Interviewer: The target is a DUF4440 domain-containing protein from Hypocreales: MGEPKKGTILARNKEGTLEASALLWRALTSDKPETFRKYVTKDAVLAEPDRRVYSPKTEPTLDEYIEDDYEPWTAYKIHGEPEFVEIDMMASALTYRVTAWKLKGGEMVATEGWCSSVFRQGPGGDWRCCCHHMAKI

The starting minibinder is: EEELSEEEARRLAREMLEELEEEAEDDEDPDDASPIIFSPKTAKLLRSFESEFHFIIDDDGVARFPRPVQ

The predicted pose of the binder on its target:
């Protein structure tokens, strides 16, 4: 057989997915909307721990939320190894437990949750987040 | 433009150290403890306190704690 093994392609896609997850969290910790637009697709859905959902179809839209109201995380910790799921050759997901902190009133406030992040590979081979859900524990 | 003051950054570093020490006490294998990663803005401020609190924060915002000295 002249075709590469699926395991070789899957290993590359897992590495790209893990990198995209790190870049997603750089966006989630950034106070600059352009960072978010770089690592998250325009049609993405973001579900926040307070059970609010933002997408191109919501009011406010995801773009409006990121531009006007988003409060970035100050720090985060991903516990253990994320669980990787291949959806297809150009789509993947990670599930993981996170603790994230925000500075509120001079105090660091922790939120613990389970995240599912879904990624899609673009034409240039880069992976970007198209759905991120943080469910508060 | 909101920036952390030096005093706020010092307090943040102290609180994060306490959180990490508490989580390390709960782990059976502290060498495998997952790192805390700071926002770029917070990481920049915290780097000035590395010697005071014994943090190391790399260019990617990854915090780690050096082993106790011998």
């Amino acid at each position: 057989m002249g075709e590469p093994k699926k395991g070789t392609i899957l290993a590359r896609n897992k590495e790209g997915t893990l990198e995209a997850s790190a870049l997603l969290w750089r966006a989630l910790t950034s106070d600059k909307p352009e960072t978010f637009r770089k690592y998250v697709t325009k049609d993405a859905v973001l579900a926040e721990p307070d059970r609010r959902v933002y997408s191109p179809k919501t009011e406010p839209t995801l773009d409006e939320y990121i531009e006007d109201d988003y409060e970035p995380w100050t720090a985060y910790k991903i516990h253990g190894e994320p669980e990787f799921v291949e959806i297809d050759m150009m789509a993947s997901a990670l599930t993981y437990r996170v603790t994230a902190w925000k500075l509120k009133g001079g105090e660091m406030v922790a939120t613990e949750g389970w995240c599912s992040s879904v990624f899609r590979q673009g034409p240039g081979g880069d992976w970007r987040c198209c759905c991120h859900h943080m469910a508060k524990i | 433009e909101e920036e952390l003051s030096e005093e706020e950054a010092r307090r943040l570093a102290r609180e994060m150290l306490e959180e990490l020490e508490e989580e390390a006490e709960d782990d059976e294998d502290p060498d495998d403890a997952s790192p805390i990663i700071f926002s770029p803005k917070t990481a920049k401020l915290l780097r000035s306190f590395e010697s005071e609190f014994h943090f190391i924060i790399d260019d990617d915002g990854v915090a780690r704690f050096p082993r106790p000295v011998q």

Designer: All structures and binding effects here are model predictions, not experimental findings.

Interviewer: Take binder mutations L to Q at position 4, R to E at 11, E to S at 23 and S to R at 39. L4 contacts target L103, E23 pairs with K77, and S39 meets T29 and T74.

Designer: This variant underperforms the start in silico. R39 gains a salt bridge to target D31, but Q4 leaves L103 and S23 only hydrogen-bonds to K77. Those losses may outweigh the gain.

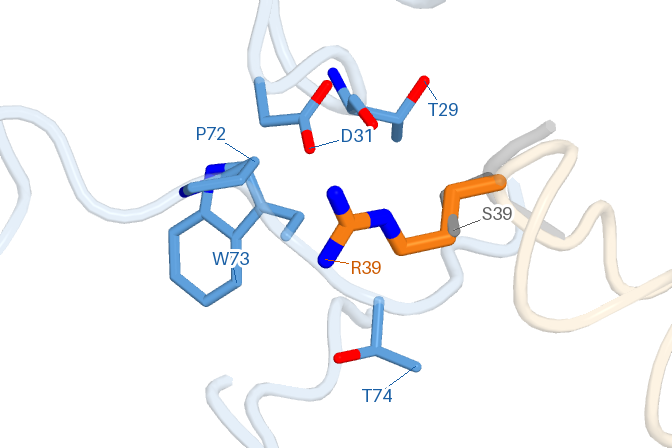
S to R at 39 near target T29, D31 and T74, with the old side chain gray, the new orange and the target blue. These views use one predicted model apiece and draw its polar contacts as dashes; the text follows the consensus of the predictions, so the two can differ.

Interviewer: What about M to S at 16, I to M at 36 and S to Q at 39? M16 and I36 both rest against target W101.

Designer: They are predicted to be severely damaging, with no reliable docking. Shrinking M16 may remove important hydrophobic surface.

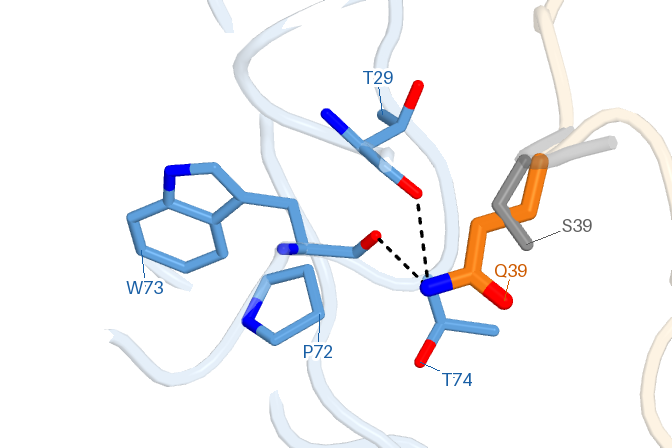
S to Q at 39 near target T29 and T74.

Interviewer: And R to K at 11, E to D at 23, I to M at 37 and K to L at 41? E23 pairs with target K77, and I37 lies along Y76.

Designer: Predicted binding is greatly impaired. Both interactions survive, so the contacts don't explain it.

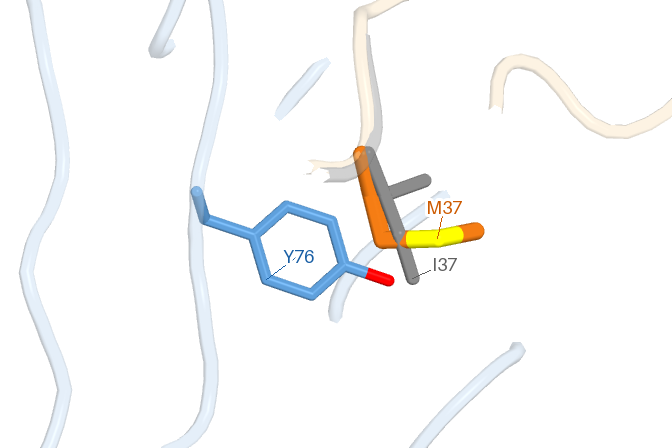
I to M at 37 beside target Y76.

Interviewer: Consider L to N at 12, S to E at 34 and F to E at 38. The originals touch target M108, K77 and A75, respectively.

Designer: The variant underperforms badly in silico, and its placement is uncertain. Replacing hydrophobic residues with polar ones, or crowding the site where S34 bonds to the target backbone, could be responsible.

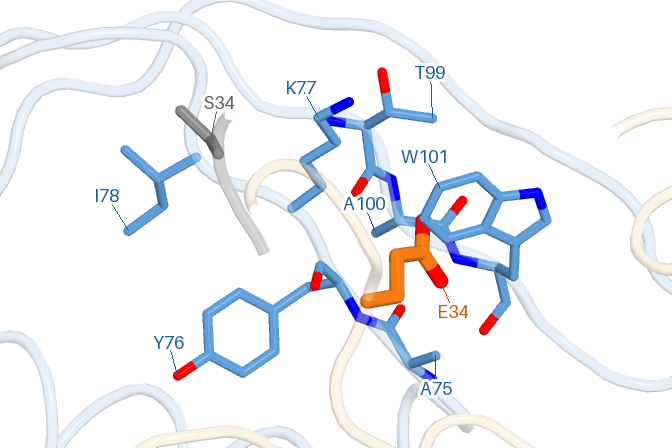
S to E at 34, overlaid on the earlier pose near target K77 and I78.

Interviewer: Now I to L at 36, F to S at 38 and P to S at 40? I36 contacts target K77 and W101, and F38 covers A75.

Designer: These are predicted to be very damaging, leaving no dependable pose. The binder strand may need I36's branching or a hydrophobic residue at 38.

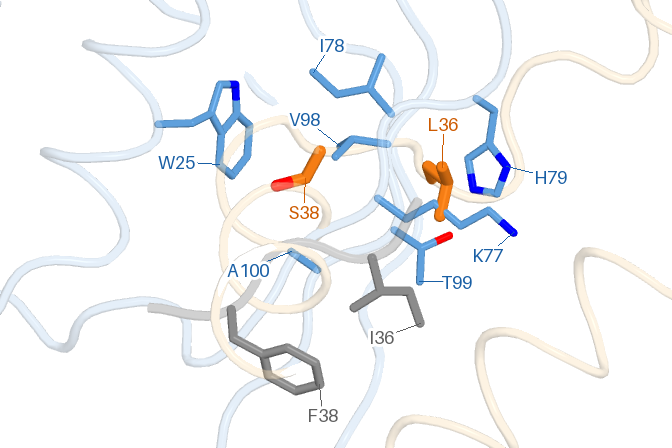
I to L at 36 and F to S at 38, overlaid on the earlier pose near target K77 and I78.

Interviewer: How about E to G at 3, E to R at 15, E to Y at 23 and A to P at 33? E15 contacts target M108, and E23 pairs with K77.

Designer: This outperforms the start in silico and becomes the running best. R15 forms a salt bridge with target E107 and bonds to G106's backbone. Y23 settles against T99 and W101. Complementary charge and aromatic packing plausibly help, though neither is isolated.

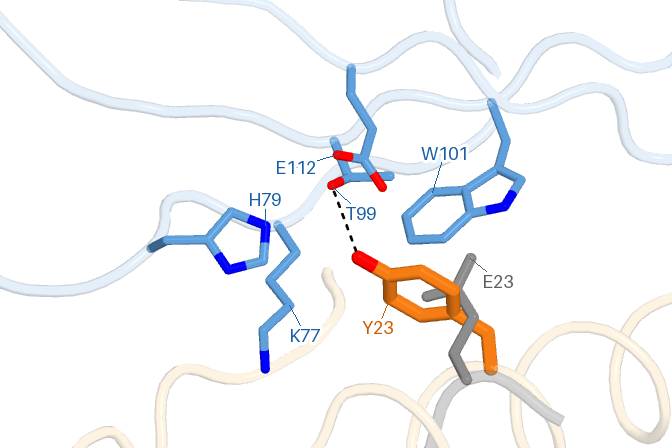
E to Y at 23 near target T99 and W101, with the old binder overlaid on the new pose.

Interviewer: Suppose R goes back to E at 15, with D to R at 27 and P to M at 40. R15 pairs with target E107, D27 grazes H79, and P40 touches T29.

Designer: That is predicted to be tolerated, and the running best stays. The E107 salt bridge disappears, but R27 makes one with target E112, perhaps compensating.

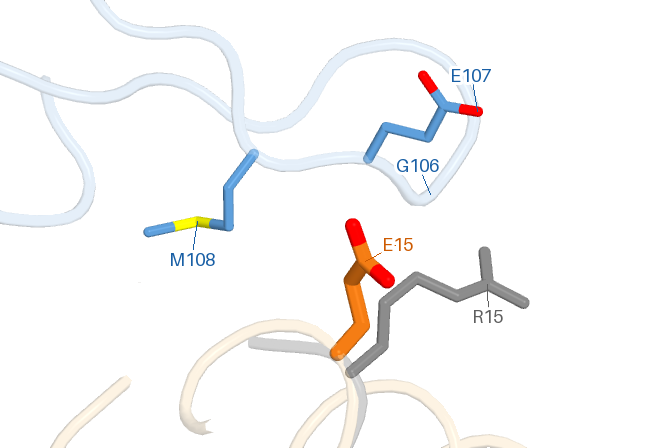
R to E at 15 near target G106, E107 and M108.

Interviewer: Next, L to V at 12, D to A at 32, I to L at 37 and S to N at 39. The originals contact target L103, H79, Y76 and T74, respectively.

Designer: They are predicted to impair binding. V12 hardly reaches L103, A32 loses contact, and N39 keeps its backbone bond to T74 without the packing. A looser fit may be the cost.

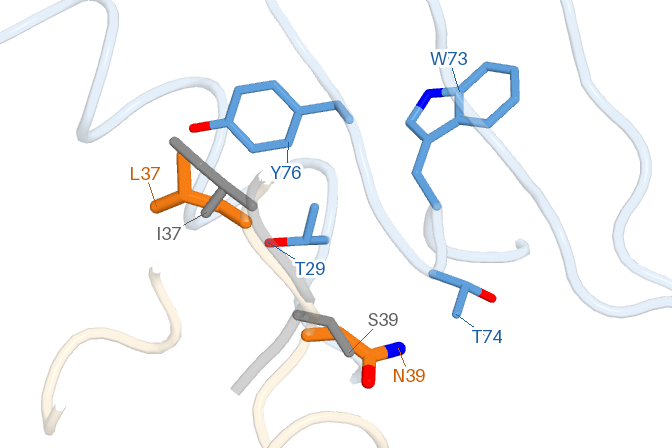
S to N at 39 and I to L at 37 near target T29, T74 and Y76.

Interviewer: What of D to N at 32, I to H at 37 and T to L at 42? D32 meets target H79 and G80, I37 meets Y76, and T42 meets T74.

Designer: The variant underperforms the running best in silico. H37 and L42 keep their partners, while N32 disengages and binder Y23 loses its hydrogen bond to T99. No single cause stands out.

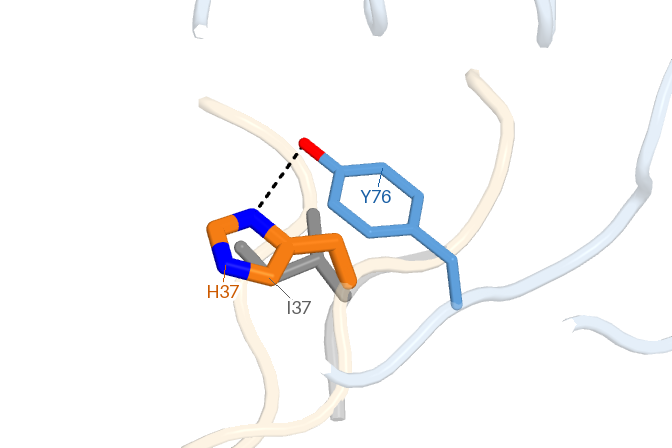
I to H at 37 beside target Y76.

Interviewer: And E to V at 19, F to L at 38 and S to E at 51? E19 lies on target M108 near E107, and F38 on A75.

Designer: This is predicted to be advantageous and is the new running best. V19 still contacts M108 without putting a negative charge beside E107, probably relieving repulsion. L38 only brushes A75, and binder Y23 now hydrogen-bonds to target E112.

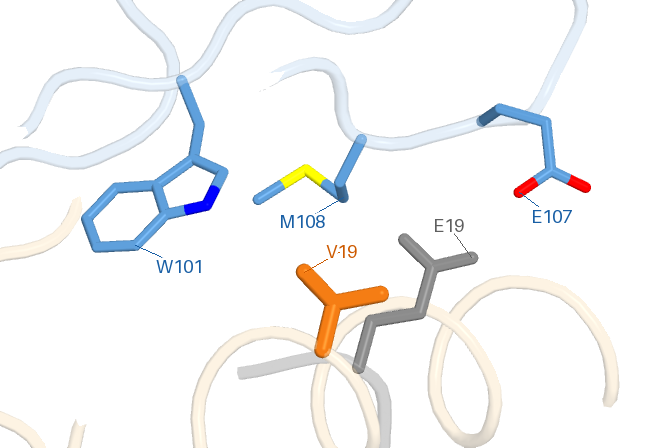
E to V at 19 near target W101, E107 and M108.

Interviewer: Take P to I at 35, T to L at 42 and D to T at 58. P35 skims target Y76 to I78, and T42 bonds to T74's backbone.

Designer: Predicted binding is sharply impaired. L42 touches T74 but has no hydroxyl for that bond, and losing proline may loosen the binder loop.

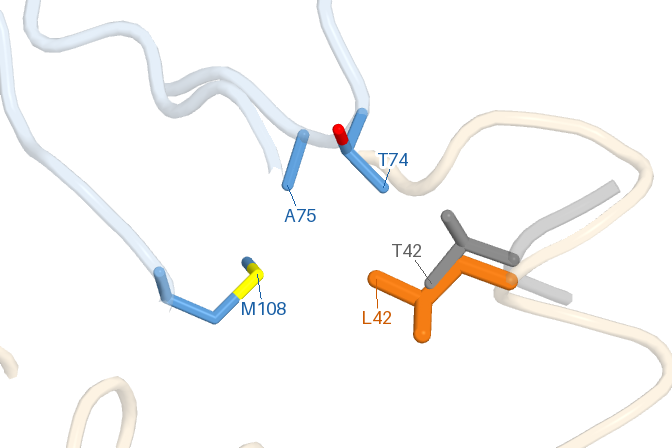
T to L at 42 near target T74 and A75.

Interviewer: What about S to T at 5, L to I at 12 and I to H at 37? L12 contacts target L103 and G106, and I37 contacts Y76.

Designer: They are predicted to be neutral and aren't kept. I12 holds L103, and H37 preserves the packing and backbone bond with Y76, suggesting some latitude at both positions.

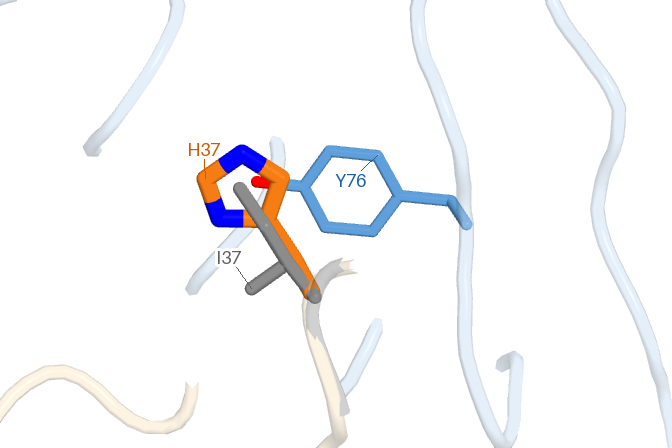
I to H at 37 next to target Y76.

Interviewer: Now E to P at 1, R to L at 15, L to I at 20 and L to Q at 38? R15 pairs with target E107, and L20 rests on W101 and M108.

Designer: These are predicted to be damaging. The salt bridge goes and I20 makes no lasting contact, which probably weakens the helix's grip.

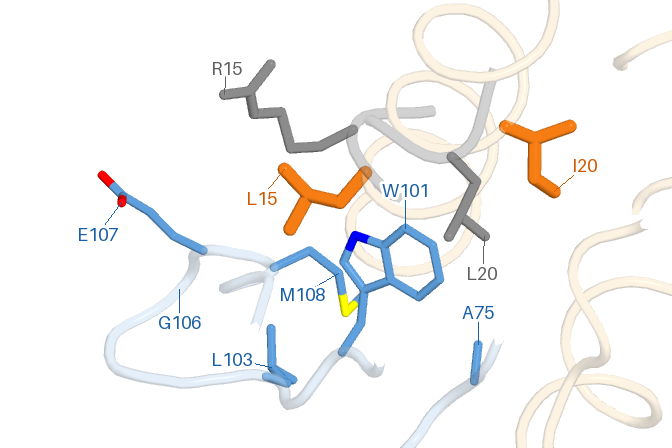
R to L at 15 and L to I at 20 near target W101, E107 and M108.

Interviewer: Consider M to N at 16, L to T at 20, P to K at 33 and K to W at 41. M16 and L20 share target M108.

Designer: In silico, this underperforms by a wide margin. N16 still touches M108, but T20 disengages. Small polar residues seem ill-suited to this hydrophobic patch.

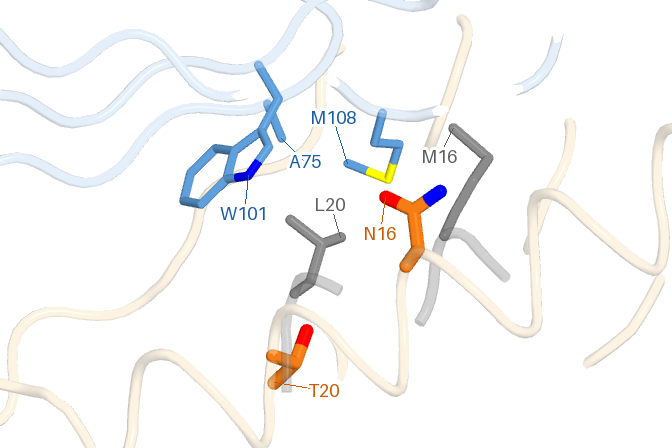
M to N at 16 and L to T at 20 near target W101 and M108.

Interviewer: And P to R at 33, I to G at 37 and S to N at 39? I37 lies on target Y76, and S39 on T29 and T74.

Designer: The set is predicted to impair binding. Backbone pairing persists, but G37 has no side chain to lay against Y76, and glycine may destabilize the strand.

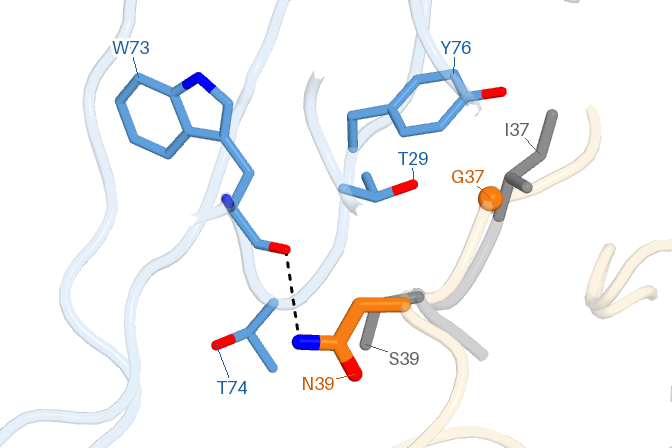
S to N at 39 and I to G at 37 near target T29, T74 and Y76.

Interviewer: How about L to I at 12, L to A at 17 and D to N at 32? Only L12 currently holds the target, at L103 and G106.

Designer: The variant is predicted to improve binding and becomes the running best. I12 keeps L103, and binder L20 gains target A75. A17 makes no steady contact, so any effect from it is probably indirect.

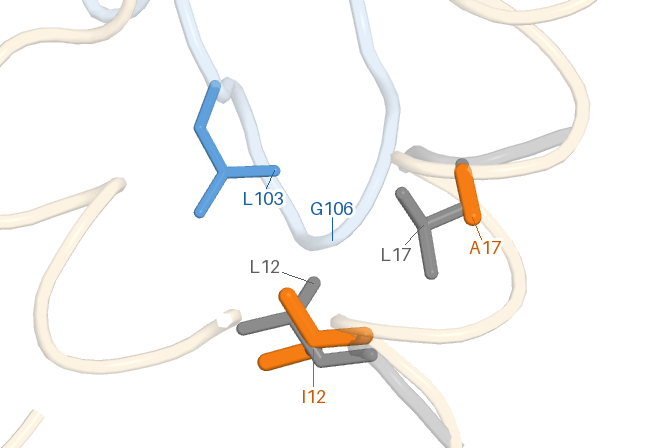
L to I at 12 and L to A at 17, with target L103 and G106.

Interviewer: Then Y to M at 23, D to E at 26 and I to T at 37? Y23 contacts target T99, W101 and E112, D26 bonds to K77, and I37 lies on Y76.

Designer: They are predicted to be tolerated, leaving the running best unchanged. E26 disengages and M23 loses the E112 bond, but M23 still covers T99 and W101, and T37 holds Y76. Bulk at 23 may matter more than the hydroxyl.

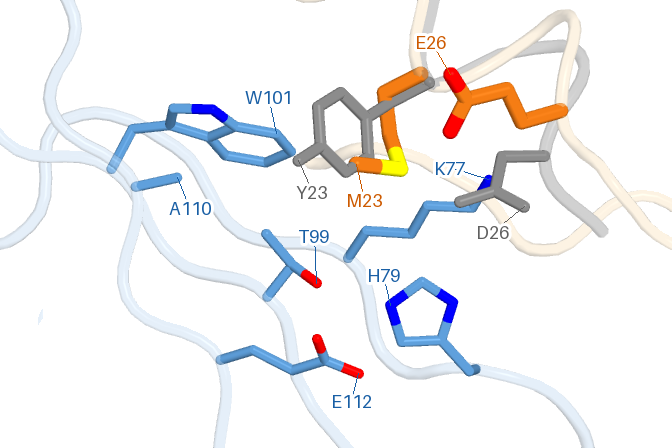
Y to M at 23 and D to E at 26 near target K77, T99, W101 and E112.

Interviewer: What of A to F at 24, E to I at 28, I to A at 36 and S to K at 39? I36 rests on target K77, which A24 grazes, and S39 meets T29 and T74.

Designer: They are predicted to be highly damaging. F24 reaches K77 and K39 pairs with target D31, but A36 nearly loses contact and binder L20 leaves A75 and M108. Again, a new salt bridge seems unable to offset lost packing.

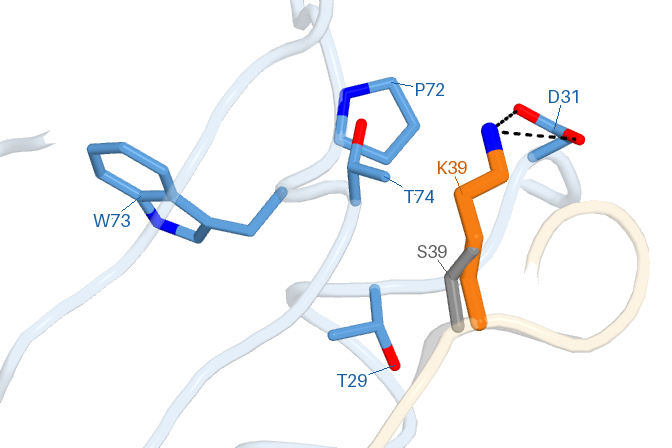
S to K at 39 near target T29, D31 and T74.

Interviewer: Which design is best overall?

Designer: The one completed by I12, A17 and N32. It far outperforms the start in silico, with a confidently modelled interface: EEGLSEEEARRIARRMAEVLEEYAEDDEDPDNPSPIILSPKTAKLLRSFEEEFHFIIDDDGVARFPRPVQ

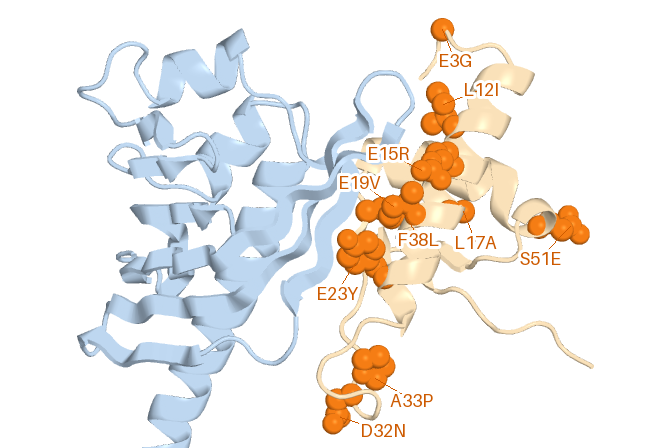
The final complex, with the target pale blue, the binder pale orange and changed side chains as orange spheres.

Interviewer: What does this target want from a binder?

Designer: The predictions favor hydrophobic residues at binder positions 12, 16, 19 and 20, covering target A75, W101, L103 and M108, plus a bulky residue at 23 against T99 and W101. Arginine at 15 complements E107, though it appears replaceable.

They also favor backbone pairing from binder 37 and 39 to target Y76 and T74, isoleucine at 36, and small hydroxyl residues at 34, 39 and 42. They lean against negative charge at 19, polar residues at 16 and 20, glycine at 37 and larger side chains at 39. Because the mutations come in groups, each preference is an inference.